# Minibinder mutations against a Paenibacillus DinB-like protein

An arginine projects from a helix of the target, a DinB-like domain-containing protein from Paenibacillus, placing a positive charge in a site that also offers methionines, aromatic rings and exposed loop backbone. The binder is a helical miniprotein of 82 residues that meets this site mainly through its second and fourth helices. All structures and outcomes here are computed, and none has been checked by experiment.

Target sequence: MESSLIFDQLAFARKNTLRILEGLTESDATRIPENFRNHILWHAGHIYLVQERFAFMLHGFDAQLPESFMTLFAAGTTPLTWTETPPSMSEVIDRLGQQQQRIQTALADKFADKALSPYTTSSGFRLETIGEFLNFTLYHEGMHISTIKHYKMLLNL

Starting binder, the initial running best: MPSPEEINQELAELAAELGDLEIAAFELFKKYAIKRGAATLKRLGLSSKYHFALAFEDFYEQNEDAIEDGEFAEALFAYMDQ

The predicted pose of the binder on its target:
């Protein structure tokens, strides 16, 4: 898969993420819909976390991922039991807005490079190159974009 | 250690109670890693909330379909015994 296509698609996905977060207040972002355990801020932080891991951390590169982001936004966490102060929605949006350019700048010529730790996803898809890891994050971000859209509908935002 | 069937049923019940499979799976991941014992925790590097979160992030991503298909315990035992 051509690296320019993947970066264009990552930028497109991120543009959609930022668009659906536009105009949300901190209060809006921290409301949990009835029968759910997470809120919009959590999903936004999770998108950032997974992208940092799949673009940098899993390949031995420097990630911009505070340790608290793992305990706040990783799989299986919930705002209902947080013991640390989360970042503001404004900080998460700022990080999301800068992340794509950081990835393109750092990885533009490394797309075919082998990842430090190959991964097999639950569906059996093998991720062996940095480019394959980045391509998977299109799917991952898309799922969370959809969840955020549904949360906005449930919360009348 | 309960049987895989008992753990998978526990996950289904907890997920229904919490309204979230992923959150329920993390609770049982922690519960049963701790129950397996200190040697297992040491071998897997599970010494802090950070390390549990890091390990579960990888575990869940690599086993999501198995967990959704009712095979959480089998995936968990494979993870803990490696």
């Amino acid at each position: 898969m051509e690296s320019s296509l993947i970066f264009d698609q990552l930028a497109f996905a991120r543009k959609n993420t930022l668009r659906i977060l536009e105009g949300l207040t901190e209060s809006d972002a921290t409301r949990i819909p009835e029968n759910f355990r997470n809120h919009i801020l959590w999903h936004a932080g999770h998108i950032y976390l997974v992208q940092e891991r799949f673009a940098f951390m899993l390949h031995g590169f420097d990630a911009q991922l505070p340790e608290s982001f793992m305990t706040l936004f990783a799989a299986g966490t919930t705002p209902l039991t947080w013991t640390e102060t989360p970042p503001s929605m404004s900080e998460v949006i700022d990080r999301l807005g800068q992340q794509q350019q950081r990835i393109q700048t750092a990885l533009a010529d490394k797309f075919a490079d082998k990842a430090l730790s190959p991964y097999t996803t639950s569906s059996g898809f093998r991720l062996e190159t940095i480019g394959e890891f980045l391509n998977f994050t299109l799917y991952h971000e898309g799922m969370h974009i959809s969840t955020i859209k549904h949360y906005k509908m449930l919360l009348n935002l | 250690m309960p049987s895989p069937e008992e753990i998978n049923q526990e996950l289904a019940e907890l997920a229904a109670e919490l309204g979230d499979l992923e959150i329920a799976a993390f609770e049982l991941f922690k519960k049963y890693a701790i129950k397996r014992g200190a040697a297992t925790l040491k071998r897997l590097g599970l010494s802090s909330k950070y390390h549990f979160a890091l390990a579960f992030e990888d575990f869940y991503e690599q086993n999501e379909d198995a967990i959704e298909d009712g095979e959480f315990a089998e995936a968990l035992f494979a993870y803990m015994d490696q």

Trial 1. Predicted engagement of the target by the E22I/I23T/E64S variant wanes sharply. In the starting binder, E22 on helix 2 lies against target A75 and G76 and hydrogen-bonds to the G76 backbone, while binder I23 touches target R37, G76 and T78. An isoleucine side chain cannot make that hydrogen bond, and threonine offers less nonpolar surface. Either loss may matter, but the variant has no reliable pose to inspect.

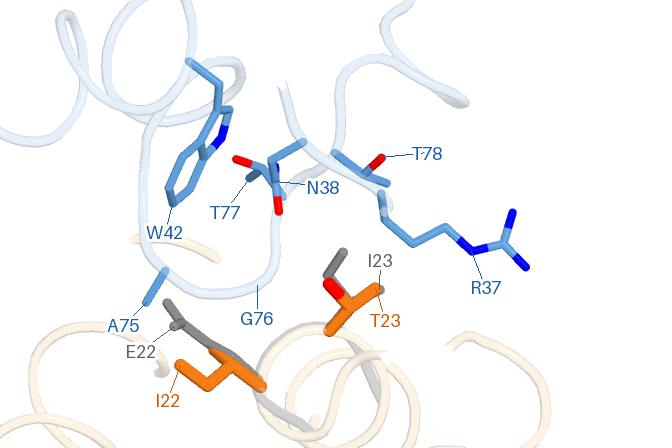
E22I and I23T laid onto the earlier pose, with old side chains gray, new ones orange and target residues, including R37, A75 and G76, blue. The close-ups each come from a single predicted structure, whose polar contacts are dashed; the description keeps to bonds found in a majority of the models.

Trial 2. The predicted affinity of L54E/D58S, set against the running best, comes out far behind. On helix 4, binder L54 rests on target M70, and binder D58 forms a salt bridge with target R53 and a hydrogen bond with target Y119. The variant cannot be placed with confidence, plausibly because it puts a charge on a nonpolar contact and removes the arginine's partner.

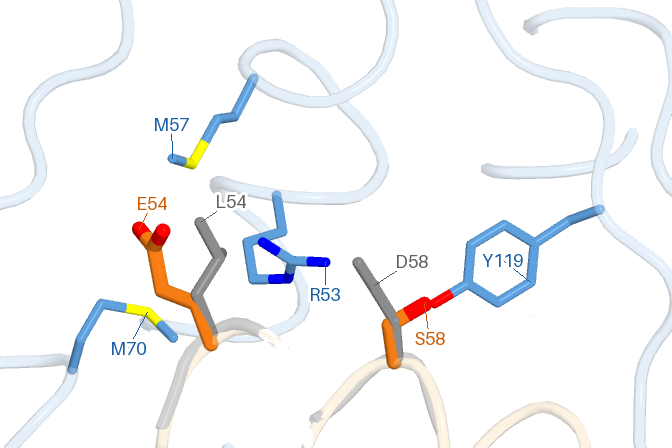
L54E and D58S laid onto the earlier pose, beside target R53, M57, M70 and Y119.

Trial 3. The computed effect of E17R/D20P/D65E is strongly unfavorable for binding. Binder E17 and D20 only graze target R37, while binder D65 lies against target S122. No dependable pose emerges. The new arginine might repel R37, or proline might distort the loop before helix 2, but the light original contacts explain little.

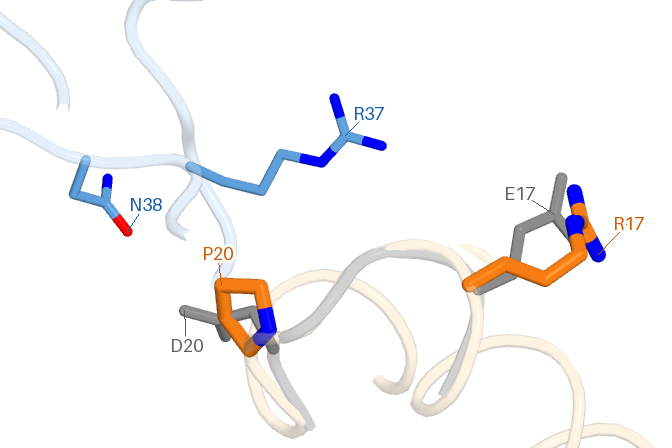
E17R and D20P laid onto the earlier pose, near target R37 and N38.

Trial 4. Against the running best, E22S/E64Q loses heavily on predicted affinity. Serine is probably too short to reproduce the contacts of binder E22 with target A75 and G76, although the variant's placement is uncertain. Binder E64 only brushes target S122, yet it changes both here and in trial 1, so position 22 cannot take sole blame.

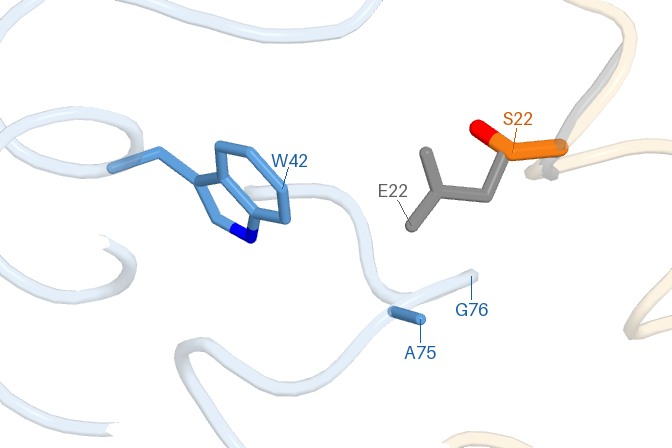
E22S laid onto the earlier pose, with target W42, A75 and G76.

Trial 5. Introduced into this binder, I23L/E64D is a large setback for predicted binding. Both mutations preserve chemical class, yet the model finds no convincing pose. Leucine branches farther from the backbone than binder I23 does, so the fit against target R37, G76 and T78 may depend on exact shape. The shorter acid at binder position 64 could also contribute.

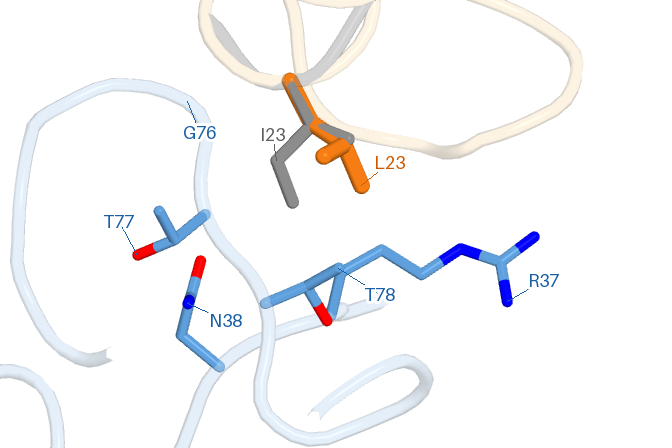
I23L laid onto the earlier pose, with target R37, G76 and T78.

Trial 6. Modelled engagement of the target by A53I/L54I falls steeply. Binder A53 and L54 both sit against target M70 in the running best, and the variant has no settled placement. Two adjacent beta-branched side chains may crowd the methionine or make helix 4 less stable.

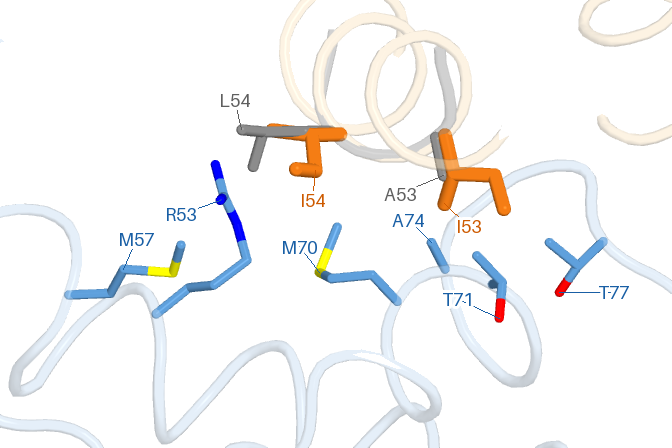
A53I and L54I laid onto the earlier pose, near target M57, M70 and T71.

Trial 7. The predicted affinity of P2A/F26Y/K49E comes out far ahead, and this variant becomes the running best. Binder position 2 has no steady target contact before or after. On helix 2, Y26 lies against target G76 as the phenylalanine did, a sensible pairing because glycine leaves its backbone open to a flat ring. On helix 4, K49E trades a hydrogen bond to target T83 for packing against target T71, while binder I23 loses its contact with target G76. These modest shifts do not explain so large a gain, and the credit belongs to the three mutations together.

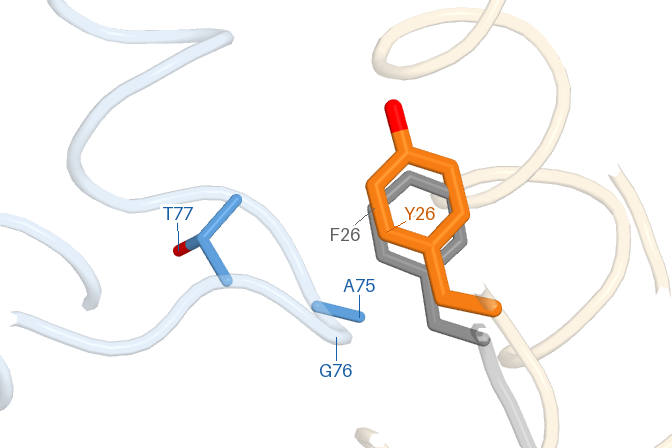
F26Y beside target A75, G76 and T77.

Trial 8. For E22Q/I23T/E57V, the expected effect on binding is strongly unfavorable. Binder E57 lies against target L49 and R53 and hydrogen-bonds to the backbone of target A75. Valine has neither the reach nor the polar tip for that role. Two helix 2 contacts change as well, and without a trustworthy pose the causes stay entangled.

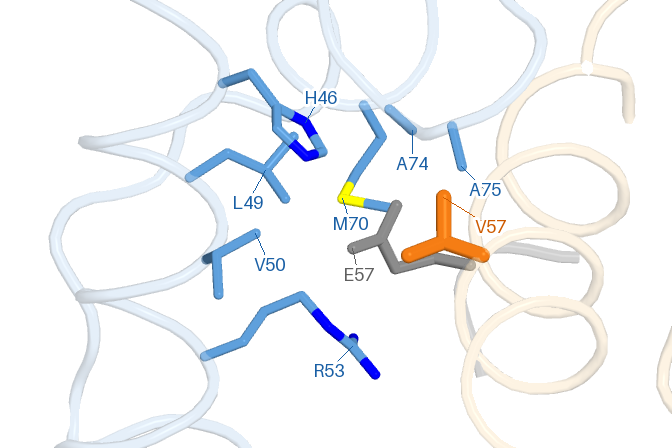
E57V laid onto the earlier pose, among target L49, R53, M70 and A75.

Trial 9. Against the running best, L54V/E57N loses by a wide margin on computed affinity. Binder V54 still touches target M70, but binder N57 only skims target R53 and A75 and lacks the backbone hydrogen bond. Unchanged neighbors suffer too: binder D58 loses its hydrogen bond to target Y119, and binder Y60 leaves target A75. This suggests that the longer original side chains help seat this whole stretch of helix 4.

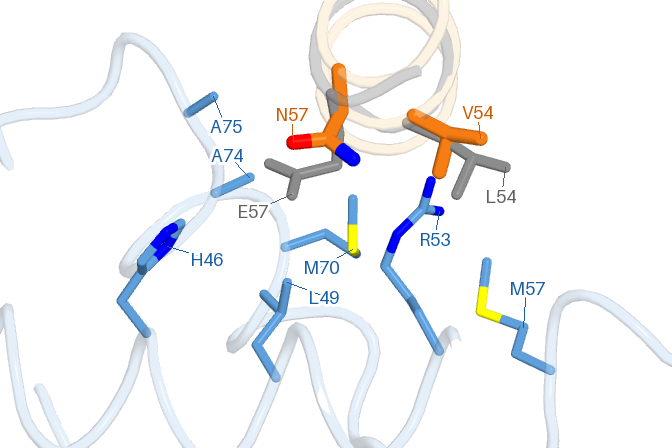
L54V and E57N with target R53, M70 and A75.

Trial 10. Introducing Y50K/N63S is a major setback for modelled binding. Binder Y50 lays its ring against target E67 and M70, whereas binder N63 hardly reaches target S122. Lysine could in principle pair with E67, but no credible pose results, perhaps because a flexible charged chain is a poor substitute for a broad ring.

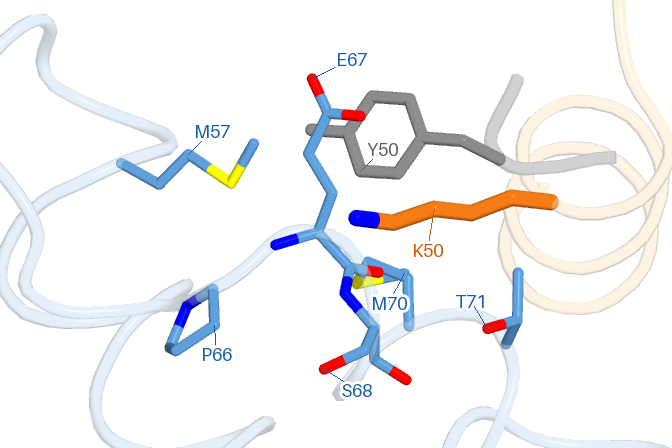
Y50K laid onto the earlier pose, near target E67, M70 and T71.

Trial 11. Predicted engagement by D20R/Y50H/E57L weakens greatly, and the binder's placement becomes uncertain. Leucine cannot supply the hydrogen bond from binder E57 to target A75, and histidine offers target M70 a smaller, more polar ring. The arginine also brings a like charge near target R37. Any of these could contribute.

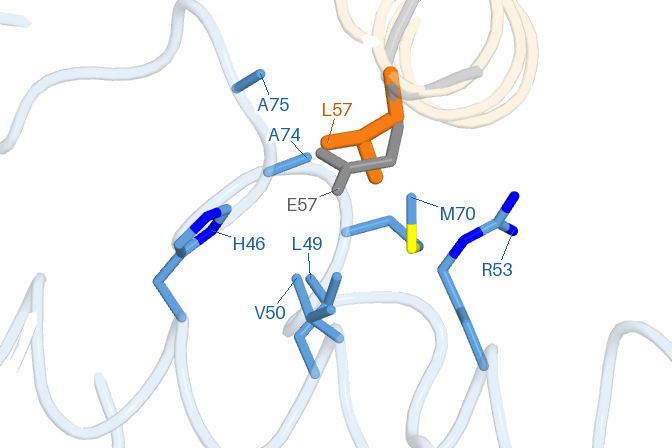
E57L laid onto the earlier pose, among target L49, R53 and A75.

Trial 12. The computed affinity of I23S/S48N comes out well behind that of the running best. Binder S48 is a loop residue without a steady target contact, while binder I23 rests on target R37 and T78. Losing that nonpolar packing is the more direct explanation, though there is no reliable pose to confirm it.

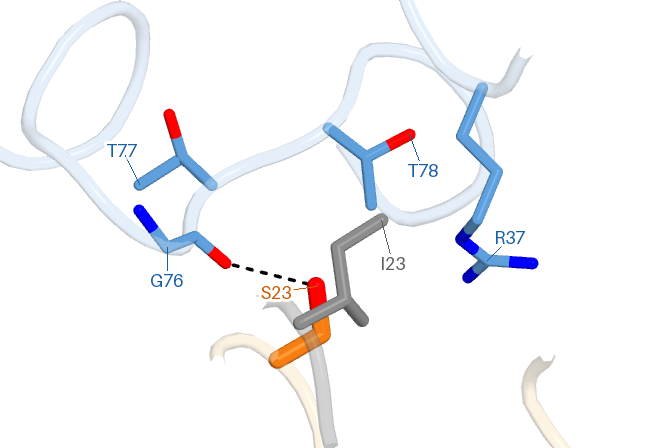
I23S with target R37, G76, T77 and T78.

Trial 13. The predicted effect of E61M/D69N is favorable for binding, and both mutations join the running best. Binder M61, on helix 4, keeps the glutamate's packing against target Y119 and F136 and its backbone-to-backbone hydrogen bond with target S122. It also reaches target V50 and F54. A flexible nonpolar chain probably suits this largely aromatic pocket better than a carboxylate, which is costly to remove from water. Binder position 69 makes no steady contact in either form, so the contacts point to M61, but neither mutation is tested alone.

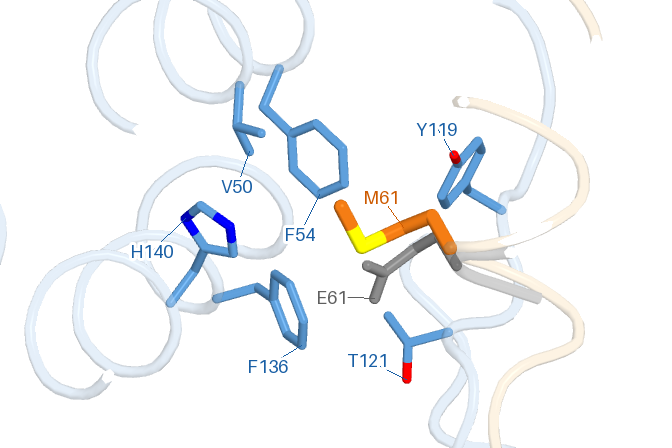
E61M among target V50, F54, Y119 and F136.

Trial 14. Against the new running best, I23A/D58E/E64K loses badly on expected affinity and cannot be placed reliably. Alanine removes most of the side chain that meets target R37 and T78. D58E keeps the charge, but its extra carbon may misalign the links to target R53 and Y119. E64K adds a charge reversal at the rim of the interface.

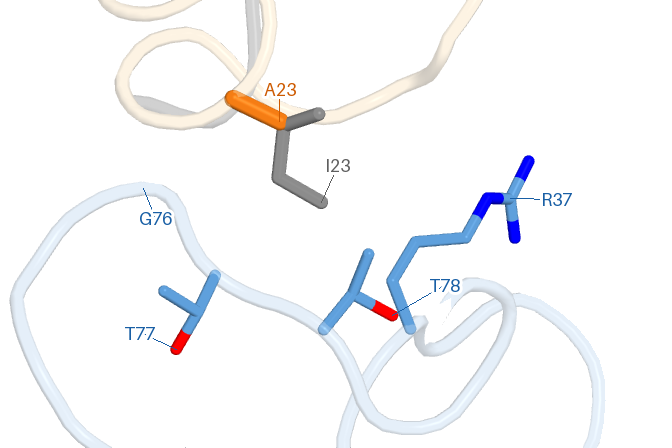
I23A laid onto the earlier pose, near target R37 and T78.

Trial 15. In this binder, I23N/A53T/Q62D is a severe setback for predicted binding. All three positions pack in the running best: binder I23 against target R37 and T78, binder A53 against target M70 and T71, and binder Q62 against target Y119. Added polarity at the first two and a shorter, charged chain at the third may spoil that packing, though the variant's pose is unresolved.

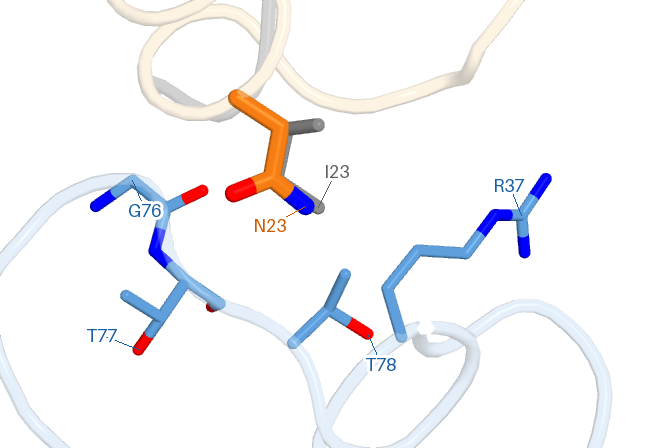
I23N laid onto the earlier pose, with target R37, G76 and T78.

Trial 16. Computed engagement by D20Q/I23H/F56L drops sharply, leaving no convincing pose. Histidine replaces the compact branched chain of binder I23 with a polar ring, while leucine removes the aromatic face that binder F56 presents to target A75. Both changes plausibly loosen the hold on the target loop from A75 to T78, and the share of D20Q is unknown.

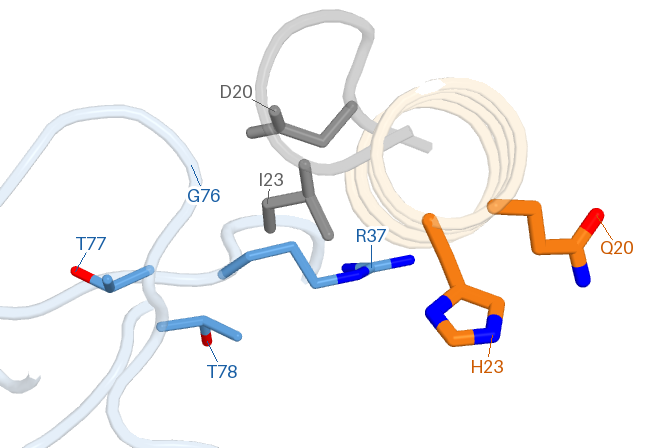
D20Q and I23H laid onto the earlier pose, near target R37 and T78.

Trial 17. The modelled affinity of Y50K/Q62H/D65S comes out far behind the running best. As in trial 10, the ring facing target E67 and M70 is gone. Farther along helix 4, the binder side chains meeting target Y119 and S122 also change. No firm pose emerges, and the repeated loss with Y50K casts suspicion on the lysine without isolating it.

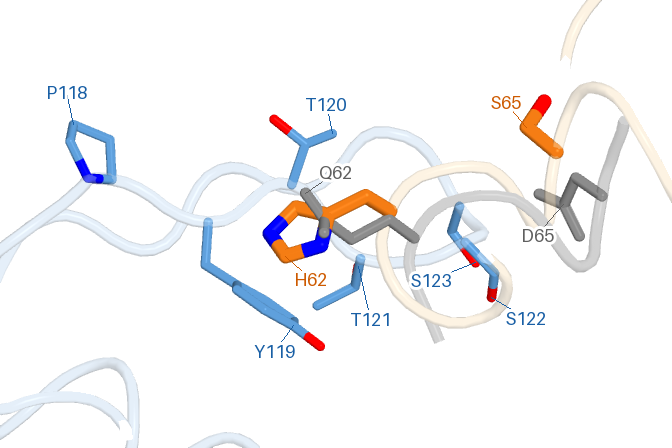
Q62H and D65S laid onto the earlier pose, along target P118 to S123.

Trial 18. For Y50F/E64D, the predicted effect on binding is strongly unfavorable. Binder F50 still lies against target E67 and M70, binder D64 still brushes target S122, and binder I23 even regains contact with target G76. The contacts do not account for the loss. The tyrosine hydroxyl may matter, but so may E64D, which also appears in trial 5.

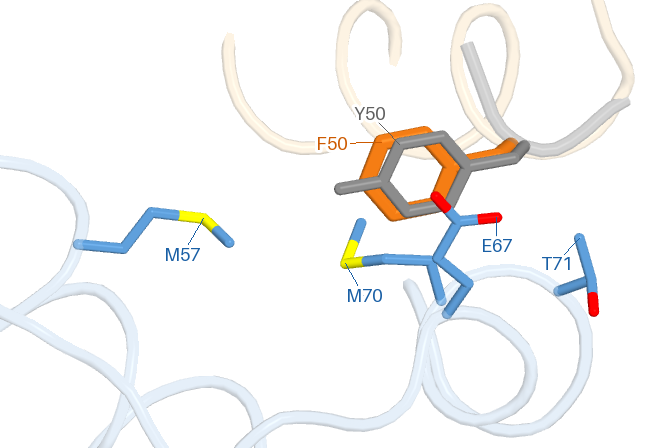
Y50F with target M57, E67, M70 and T71.

Trial 19. Against the running best, E57V/E64L loses heavily on predicted affinity and has no dependable placement. Binder E57 here touches target L49, R53 and M70 and hydrogen-bonds to the target A75 backbone. Variants carrying valine, leucine or asparagine at this position all fare poorly, consistent with a need for both length and a carboxylate, although each carries other mutations.

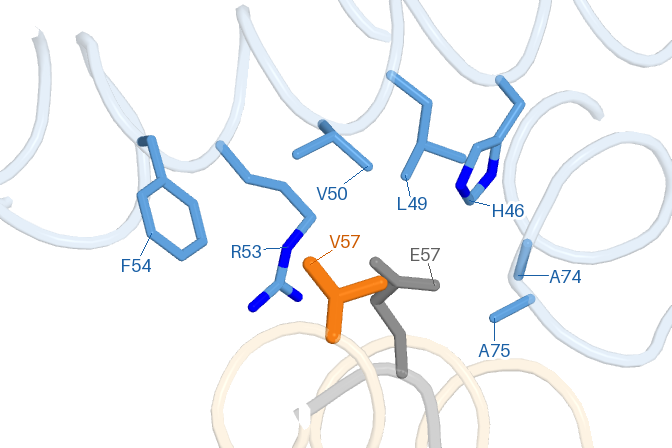
E57V among target L49, R53 and A75.

The overall best is the design from trial 13, which carries P2A/F26Y/K49E/E61M/D69N. It has a confidently modelled interface and is predicted to bind far better than the start.

Final sequence: MASPEEINQELAELAAELGDLEIAAYELFKKYAIKRGAATLKRLGLSSEYHFALAFEDFYMQNEDAIENGEFAEALFAYMDQ

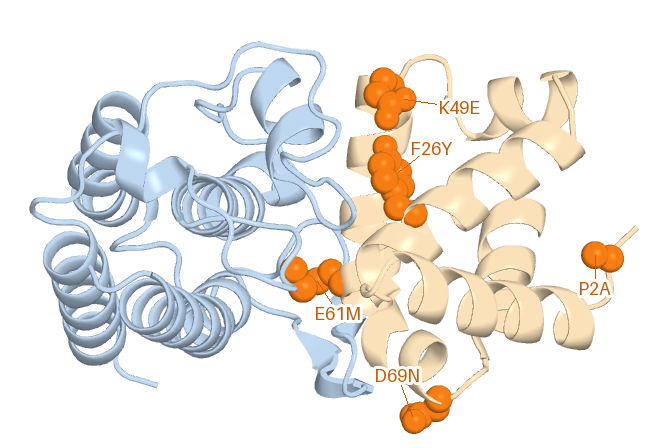
The final complex, with the target pale blue, the binder pale orange and the side chains that differ from the start as orange spheres.

The predictions favor a binder whose helix 4 carries most of the interface. Around target R53 they favor two acids: glutamate at binder position 57, reaching the target A75 backbone, and aspartate at 58, linking target R53 and Y119. At position 61 they favor a flexible nonpolar chain, methionine, in the pocket of target V50, F54, Y119 and F136, a gain seen together with D69N. Binder Y50, A53 and L54 cover target M70 with a ring, a small side chain and an aliphatic one, while the polar Q62 and D65 of the binder meet target Y119 and S122.

Along the target loop from A75 to T78, the favored binder residues are the long acid E22, the branched I23 and the aromatic Y26, F56 and Y60. Binder Y26 and E49, the latter against target T71, are supported only as a set with A2.

The predictions argue against shortening or neutralizing the central acids, placing charged or beta-branched side chains against target M70, and replacing binder I23, even with leucine. Every variant that alters binder D20 or E64 also loses, despite their faint contacts. Because all mutations come in groups, these preferences are firmer for the combinations than for any single position.